# Reading a nanobody interface through its side chains

The target is Si:dkeyp-77c8.3 from Percomorphaceae, possibly one domain of the protein.

Target sequence: LSLTAMAQQVEEAQQWSTAVKDAAAVIQSKEAQLQLVTDYCRHTQRAKTTMERQTAQLDAVKCPDQSSSKEAEQLSSLQRSMEESRTVLGELLVTYTKLCPHLSQSERATAQNKQRNLQEKWRGLERAVERTLHHT

Starting nanobody, numbered sequentially along the chain: EVQLVESGGGLVQPGGSLRLSCTTSTSLSNLEIVGWYRQAPGKQRELVASISRAGSTNYADSMKGRFTISRDNARNTVFLEMNNLTTEDTAVYYCNAKLITRSKRVYEYWGQGTQVTVSS

A model of the two together, with the target as the first chain:
């Protein structure tokens, strides 16, 4: 090998090594982003499930055949569940804050609309629980 | 109303360091997230770093390894330590906080901003 040929081989090896390091960094970044999406989706589903359970609990309290003591127990349980909803919303907000820099403007708008809808539904449920407490 | 007061901005040479402070008018335990955002002239405001009530930290990709967010709950203060600064870090830096009420309403608060200028 001539000195010129050896210098070219070293340069090509260095370029290849840089490309491999760059690719590994991209893979690591994509894995982290996937984890962020996964966490956000999990918390979104948890929020949906929590709201569905709370709605069912409220419906059960409104059953006209229940005793006063059982109704009071169910209302207390529902109030405790409503406190847990703040934690669920907080975790969703934290996961969104981590995910947001990786989203397009369109994806951010969609996610923000979904978050507003969730907040509005929970506020409506809070009001319904308060109304039920005032009628008993 | 939560008030946020930033300090620690200023002029620094490339490669230099600055530490920003954000003091909150309420206990940090009441704030779900506290974060630093920045806005350079002609650009949109972007997240730099955030710390949750539980202590979970998050960093924008371009700041990873150079910036550190931390807090002092006793002083109701959140810090941003910025190292190895470049001219691209020149911006107004804003503190942001989010609070969730018992009624599940999210409130967002901004500070007035502090200027960071990195010039050679």
């Amino acid at each position: 090998l001539s000195l010129t040929a050896m210098a070219q081989q070293v340069e090509e090896a260095q370029q290849w090594s840089t490309a491999v390091k760059d690719a590994a960094a991209v893979i690591q970044s994509k894995e982290a982003q996937l984890q962020l999406v996964t966490d956000y989706c999990r918390h979104t589903q948890r929020a949906k499930t929590t709201m569905e359970r709370q709605t069912a609990q409220l419906d059960a309290v409104k059953c006209p055949d229940q005793s006063s003591s059982k109704e009071a127990e169910q209302l207390s349980s529902l109030q405790r569940s409503m406190e847990e909803s703040r934690t669920v919303l907080g975790e969703l907000l934290v996961t969104y804050t981590k995910l947001c820099p990786h989203l397009s403007q369109s994806e951010r708008a969609t996610a923000q609309n979904k978050q507003r809808n969730l907040q509005e539904k929970w506020r409506g449920l809070e009001r319904a629980v308060e109304r039920t407490l005032h009628h008993t | 109303e939560v008030q946020l007061v930033e300090s620690g901005g200023g002029l620094v040479q490339p490669g230099g360091s600055l530490r920003l402070s954000c003091t909150t008018s309420t206990s940090l335990s009441n704030l779900e997230i506290v974060g630093w955002y920045r806005q350079a002239p002609g650009k949109q405001r972007e997240l730099v770093a955030s710390i949750s009530r539980a202590g979970s930290t998050n960093y924008a990709d371009s700041m990873k390894g150079r910036f550190t967010i931390s807090r002092d709950n006793a002083r109701n203060t959140v810090f941003l330590e910025m190292n190895n600064l470049t001219t691209e870090d020149t911006a107004v830096y804003y503190c942001n906080a989010k609070l969730i009420t018992r009624s599940k309403r999210v409130y967002e608060y901004w500070g007035q901003g502090t200027q960071v200028t990195v010039s050679s």

All structures and outcomes here come from computational prediction rather than measurement.

## 1. V106A

Val106, in the binder's CDR3, rests against target Leu93 and Gln119. V106A is a predicted regression from the starting design. The model finds no reliable binding pose, perhaps because alanine leaves a gap where valine's methyl groups sat.

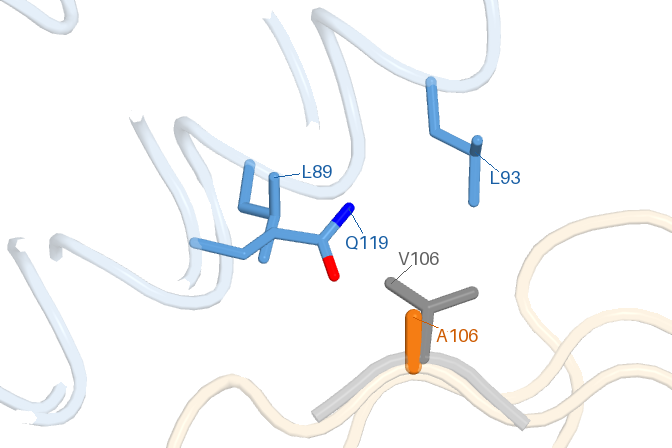
V106A near target Leu89, Leu93 and Gln119, with the old side chain gray, the new one orange and target residues blue. These views use one predicted model apiece and draw its polar contacts as dashes; only those that persist from model to model count as bonds in the text.

## 2. K104G

Binder Lys104, also in CDR3, lies against target Ser85, Arg86 and Trp122, hydrogen-bonds to the Met82 backbone and forms a salt bridge with Glu126. With K104G, the binder is expected to bind far less tightly. Its placement becomes uncertain, probably because glycine has no side chain to fill this site.

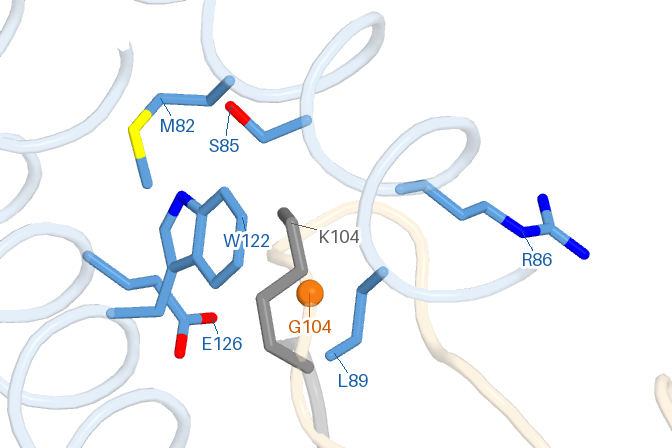
K104G near target Met82, Arg86, Trp122 and Glu126.

## 3. A54G/K104G

This variant removes the same lysine and changes CDR2's Ala54, which has no consistent target contact. Per the model, the pair probably lowers affinity sharply. No dependable pose emerges, and losing the lysine could alone account for that.

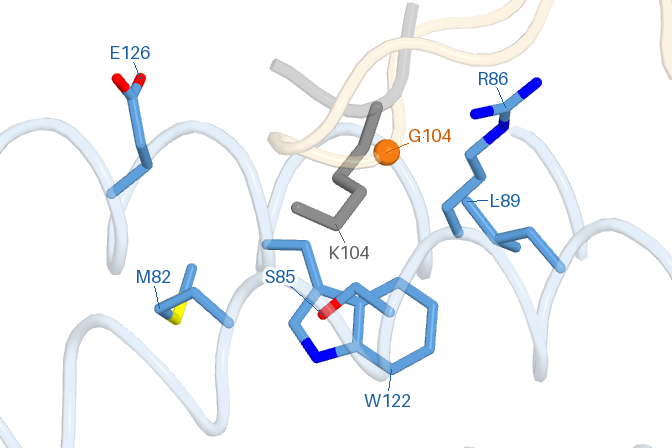
K104G near target Ser85, Arg86, Trp122 and Glu126.

## 4. E32S

Glu32, in the binder's CDR1, sits against target Gly90. E32S is a large predicted step back, with no clear docking arrangement. A glycine leaves a shallow space on a helix, and serine may be too short to reach into it.

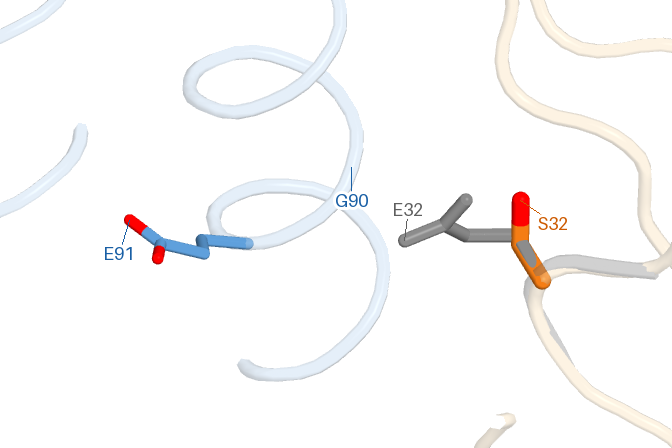
E32S near target Gly90 and Glu91.

## 5. R105F

Binder Arg105, in CDR3, lies near target Arg123, another positive charge. With R105F, binding is expected to weaken. Phenylalanine does rest on Arg123, but the binder shifts and its Ser52 leaves target Val94. Relieving a charge repulsion may not be worth disturbing the wider fit.

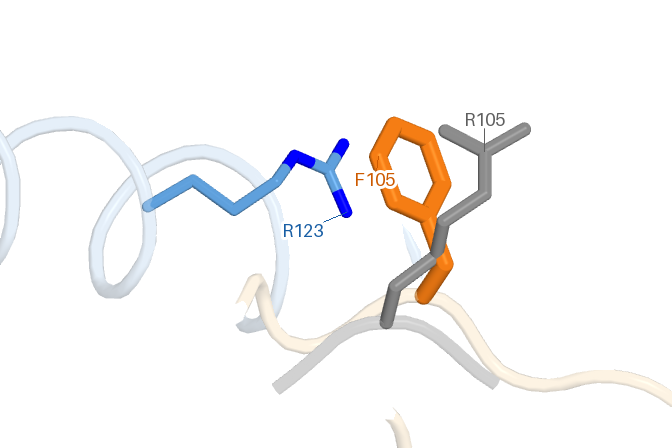
R105F beside target Arg123.

## 6. S50G/S56Y

In CDR2, Ser50 grazes target Thr97, and Ser56 hydrogen-bonds to target Lys98. The model suggests that S50G/S56Y greatly lowers affinity. The binder has no well-defined position. Tyrosine may be too long to preserve the hydrogen bond, or glycine may loosen the strand; their effects cannot be separated.

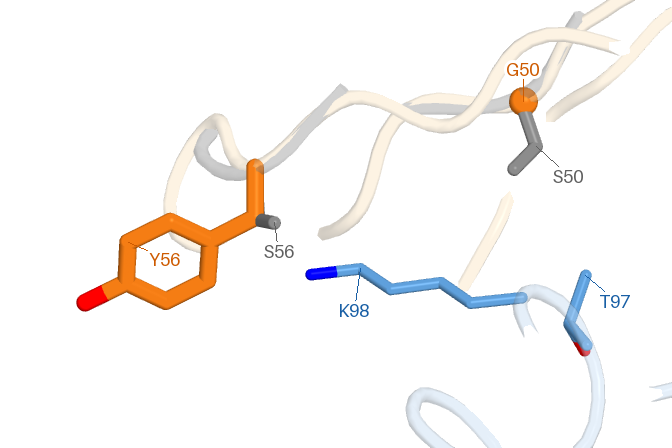
S56Y and S50G near target Thr97 and Lys98.

## 7. R102Y

Binder Arg102, in CDR3, only brushes target Arg86 and Glu126. R102Y is predicted to fall far behind the starting design, and the pose is unresolved. Such light contacts explain little, although a positive charge may suit the nearby target glutamates.

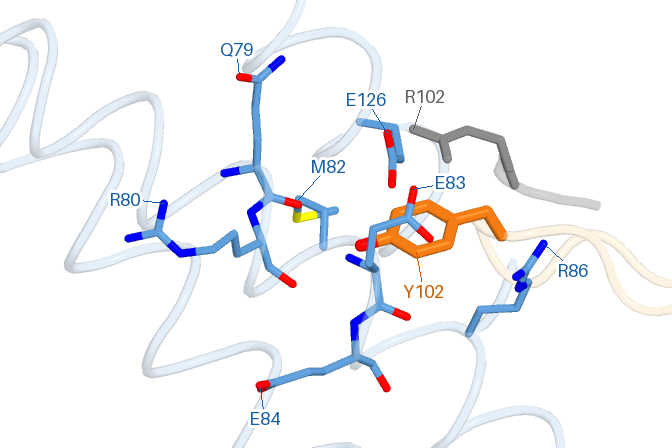
R102Y near target Glu83, Glu84, Arg86 and Glu126.

## 8. S52V/R105L

Binder Ser52, in CDR2, touches target Val94, while Arg105 neighbors target Arg123. With S52V/R105L, much weaker binding is expected. The model cannot place the binder reliably. Either substitution could be responsible, but this is another hydrophobic replacement at 105 that brings no gain.

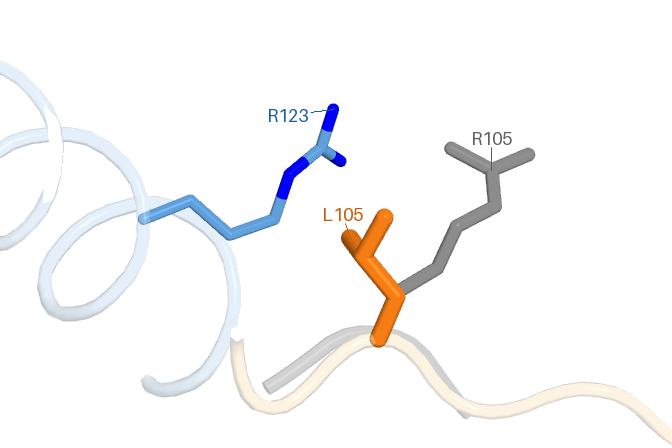
R105L beside target Arg123.

## 9. S103W

Binder Ser103, in CDR3, makes glancing contact with target Arg123. Per the model, S103W probably cuts affinity steeply. No convincing pose remains. The large indole ring may crowd the loop, though the contacts do not establish this.

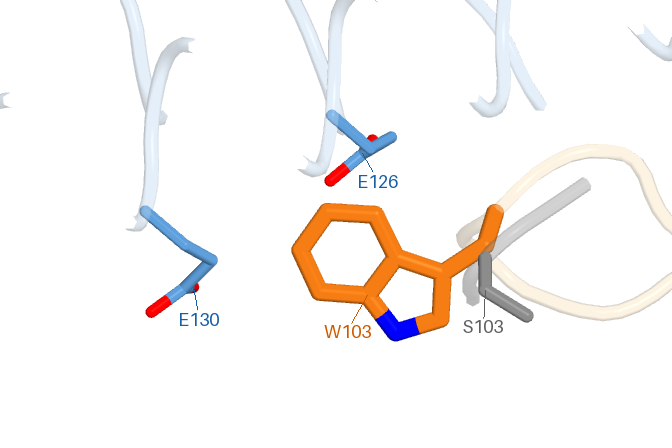
S103W near target Glu126 and Glu130.

## 10. E32L/K104F

Two charged binder residues become hydrophobic: Glu32, over target Gly90, and Lys104, which reaches Met82, Ser85, Arg86, Trp122 and Glu126. The pair is a predicted improvement and becomes the best design so far.

Leu32 touches target Thr87 and Gly90. Phe104 nestles among target Arg86, Leu89, Leu93, Gln119, Trp122 and Arg123, where leucines, an indole and long arginine stems plausibly welcome an aromatic ring.

The binder also moves. Its Arg102 gains a salt bridge to target Glu126, and its Lys98 and Val106 meet target Val94. Meanwhile, binder Ile33, Ser52 and Ser56 lose their links to target Leu93, Val94 and Lys98, respectively. Neither substitution can be credited alone.

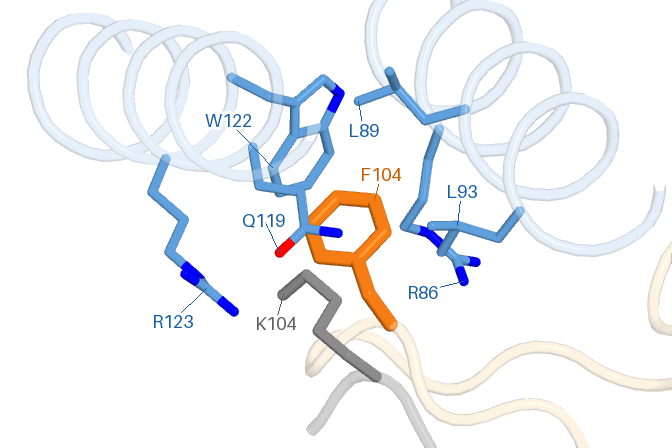
K104F among target Arg86, Leu89, Leu93, Gln119, Trp122 and Arg123.

## 11. F104G

This variant keeps Leu32 but removes the binder's ring from the site around target Leu89 and Trp122. With F104G, the binder is expected to hold far less tightly than the best design so far. Docking becomes uncertain, suggesting that the site needs filling even with Leu32 present.

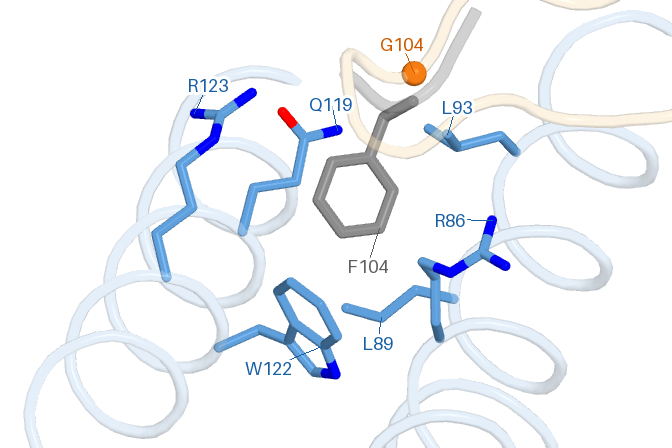
F104G near target Leu89, Leu93 and Trp122.

## 12. R102K

Binder Arg102 now forms salt bridges with target Glu83 and Glu126. The model indicates that R102K probably lowers affinity a great deal, and it yields no trustworthy pose. Lysine keeps the charge, so arginine's longer reach and broad guanidinium group seem to matter.

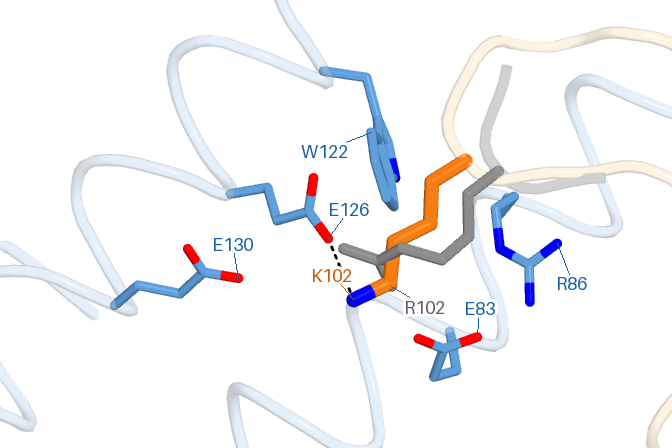
R102K near target Glu83, Arg86 and Glu126.

## 13. F104Y

F104Y adds a hydroxyl to the binder ring lying among target Leu89, Leu93 and Trp122. It is a major predicted regression from the best design so far, with no settled pose. The hydroxyl may lack room or a hydrogen-bond partner where the ring sits.

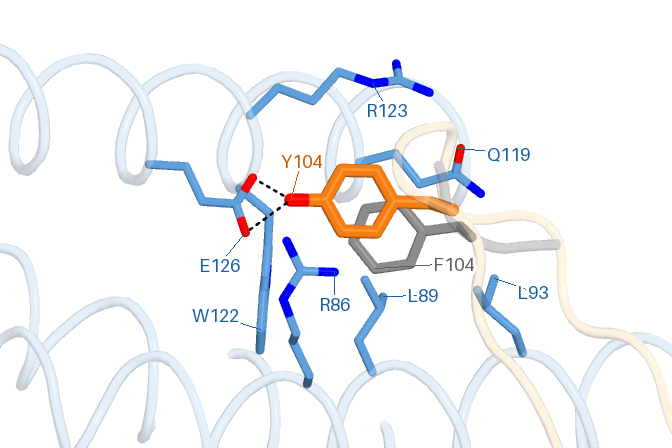
F104Y near target Leu89, Leu93, Gln119 and Trp122.

## 14. V106A

In the design carrying E32L/K104F, binder Val106 rests on target Val94. With V106A, tighter binding is expected, and the substitution is carried forward.

Ala106 makes a backbone hydrogen bond to target Gln119 as the pose adjusts. Binder Leu32 trades target Thr87 for Leu93, Ile33 gains Thr97, and framework Leu47 gains Pro101. Binder Lys98 leaves target Val94, and binder Arg53 moves away from the like-charged target Arg86.

The same substitution hurt the starting design. With Phe104 occupying nearby space, a smaller residue may now let the loop settle closer.

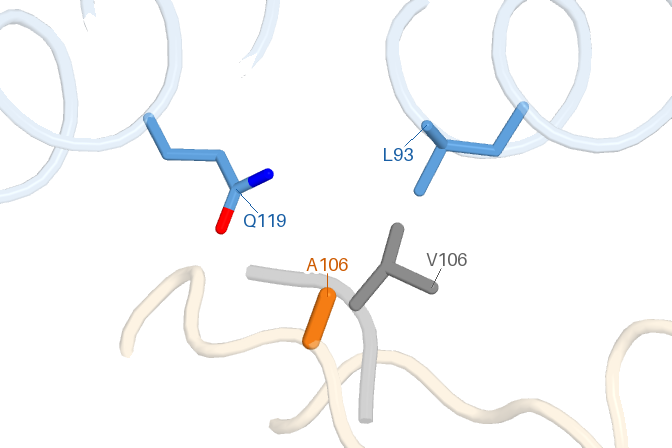
V106A near target Leu93 and Gln119.

## 15. I100L

Binder Ile100, in CDR3, contacts target Leu89 and Leu93. Per the model, I100L probably boosts affinity, so it joins the best design so far. Leu100 retains only the Leu89 contact, so added contacts cannot explain the gain. Branching farther from the backbone may simply fit the loop better.

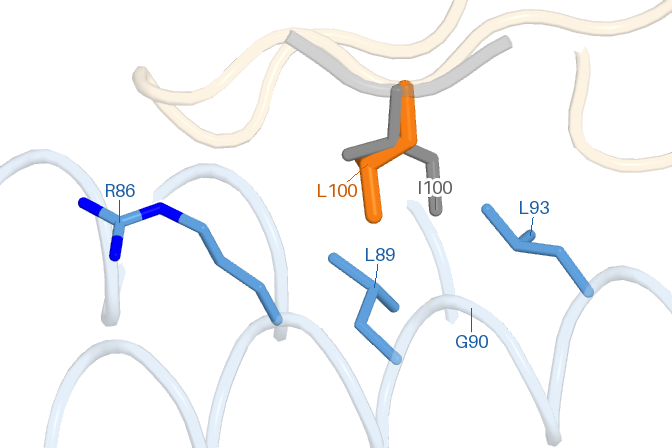
I100L near target Arg86, Leu89, Gly90 and Leu93.

## 16. I33L/N58D

Binder Ile33, in CDR1, covers target Val94 and Thr97, and Asn58, in CDR2, touches target Lys98. The pair is predicted to make essentially no difference and is not kept. Both new residues retain the same partners, and aspartate forms no salt bridge with the lysine. These positions may tolerate similar shapes, or the effects may cancel.

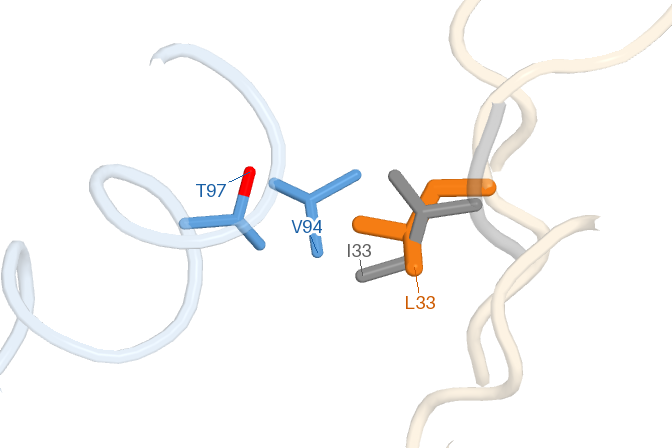
I33L near target Val94 and Thr97.

## What the target asks of a binder

The best design overall carries E32L/I100L/K104F/V106A and is predicted, with a confidently placed interface, to bind far better than the start.

Final sequence: EVQLVESGGGLVQPGGSLRLSCTTSTSLSNLLIVGWYRQAPGKQRELVASISRAGSTNYADSMKGRFTISRDNARNTVFLEMNNLTTEDTAVYYCNAKLLTRSFRAYEYWGQGTQVTVSS

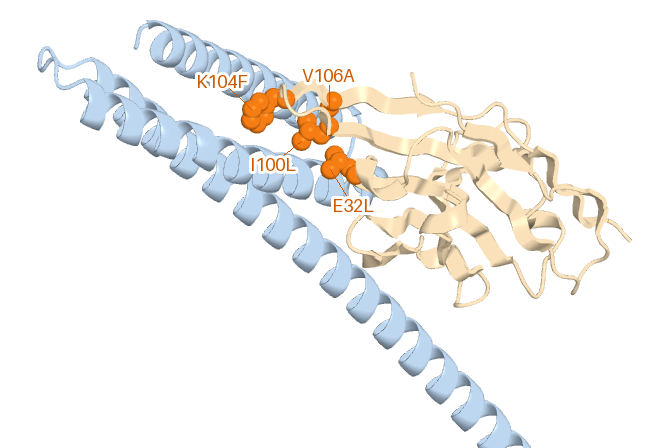
The final complex, with the target pale blue, the binder pale orange and side chains that differ from the start as orange spheres.

The predictions favor hydrophobic coverage of the target's helical face: binder Leu32 over Gly90 and Leu93, Leu100 on Leu89, and isoleucine or perhaps leucine at 33 over Val94 and Thr97. Phe104 appears central, finishing against target Met82, Ser85, Arg86, Trp122, Arg123 and Glu126. Alanine is favored at 106 only after E32L/K104F, when its backbone can reach target Gln119.

Around this core, the predictions favor keeping binder Arg102, which pairs with target Glu83 and touches Arg86, and Arg105, despite its like-charged neighbor. In the modelled complex, binder Ser56 and Asn58 meet target Lys98, while framework Leu47 and Asp61 contact target Pro101 and Ser29.

They disfavor glycine or tyrosine at 104, lysine or tyrosine at 102, and, at least in the starting design, serine at 32, tryptophan at 103 and phenylalanine at 105.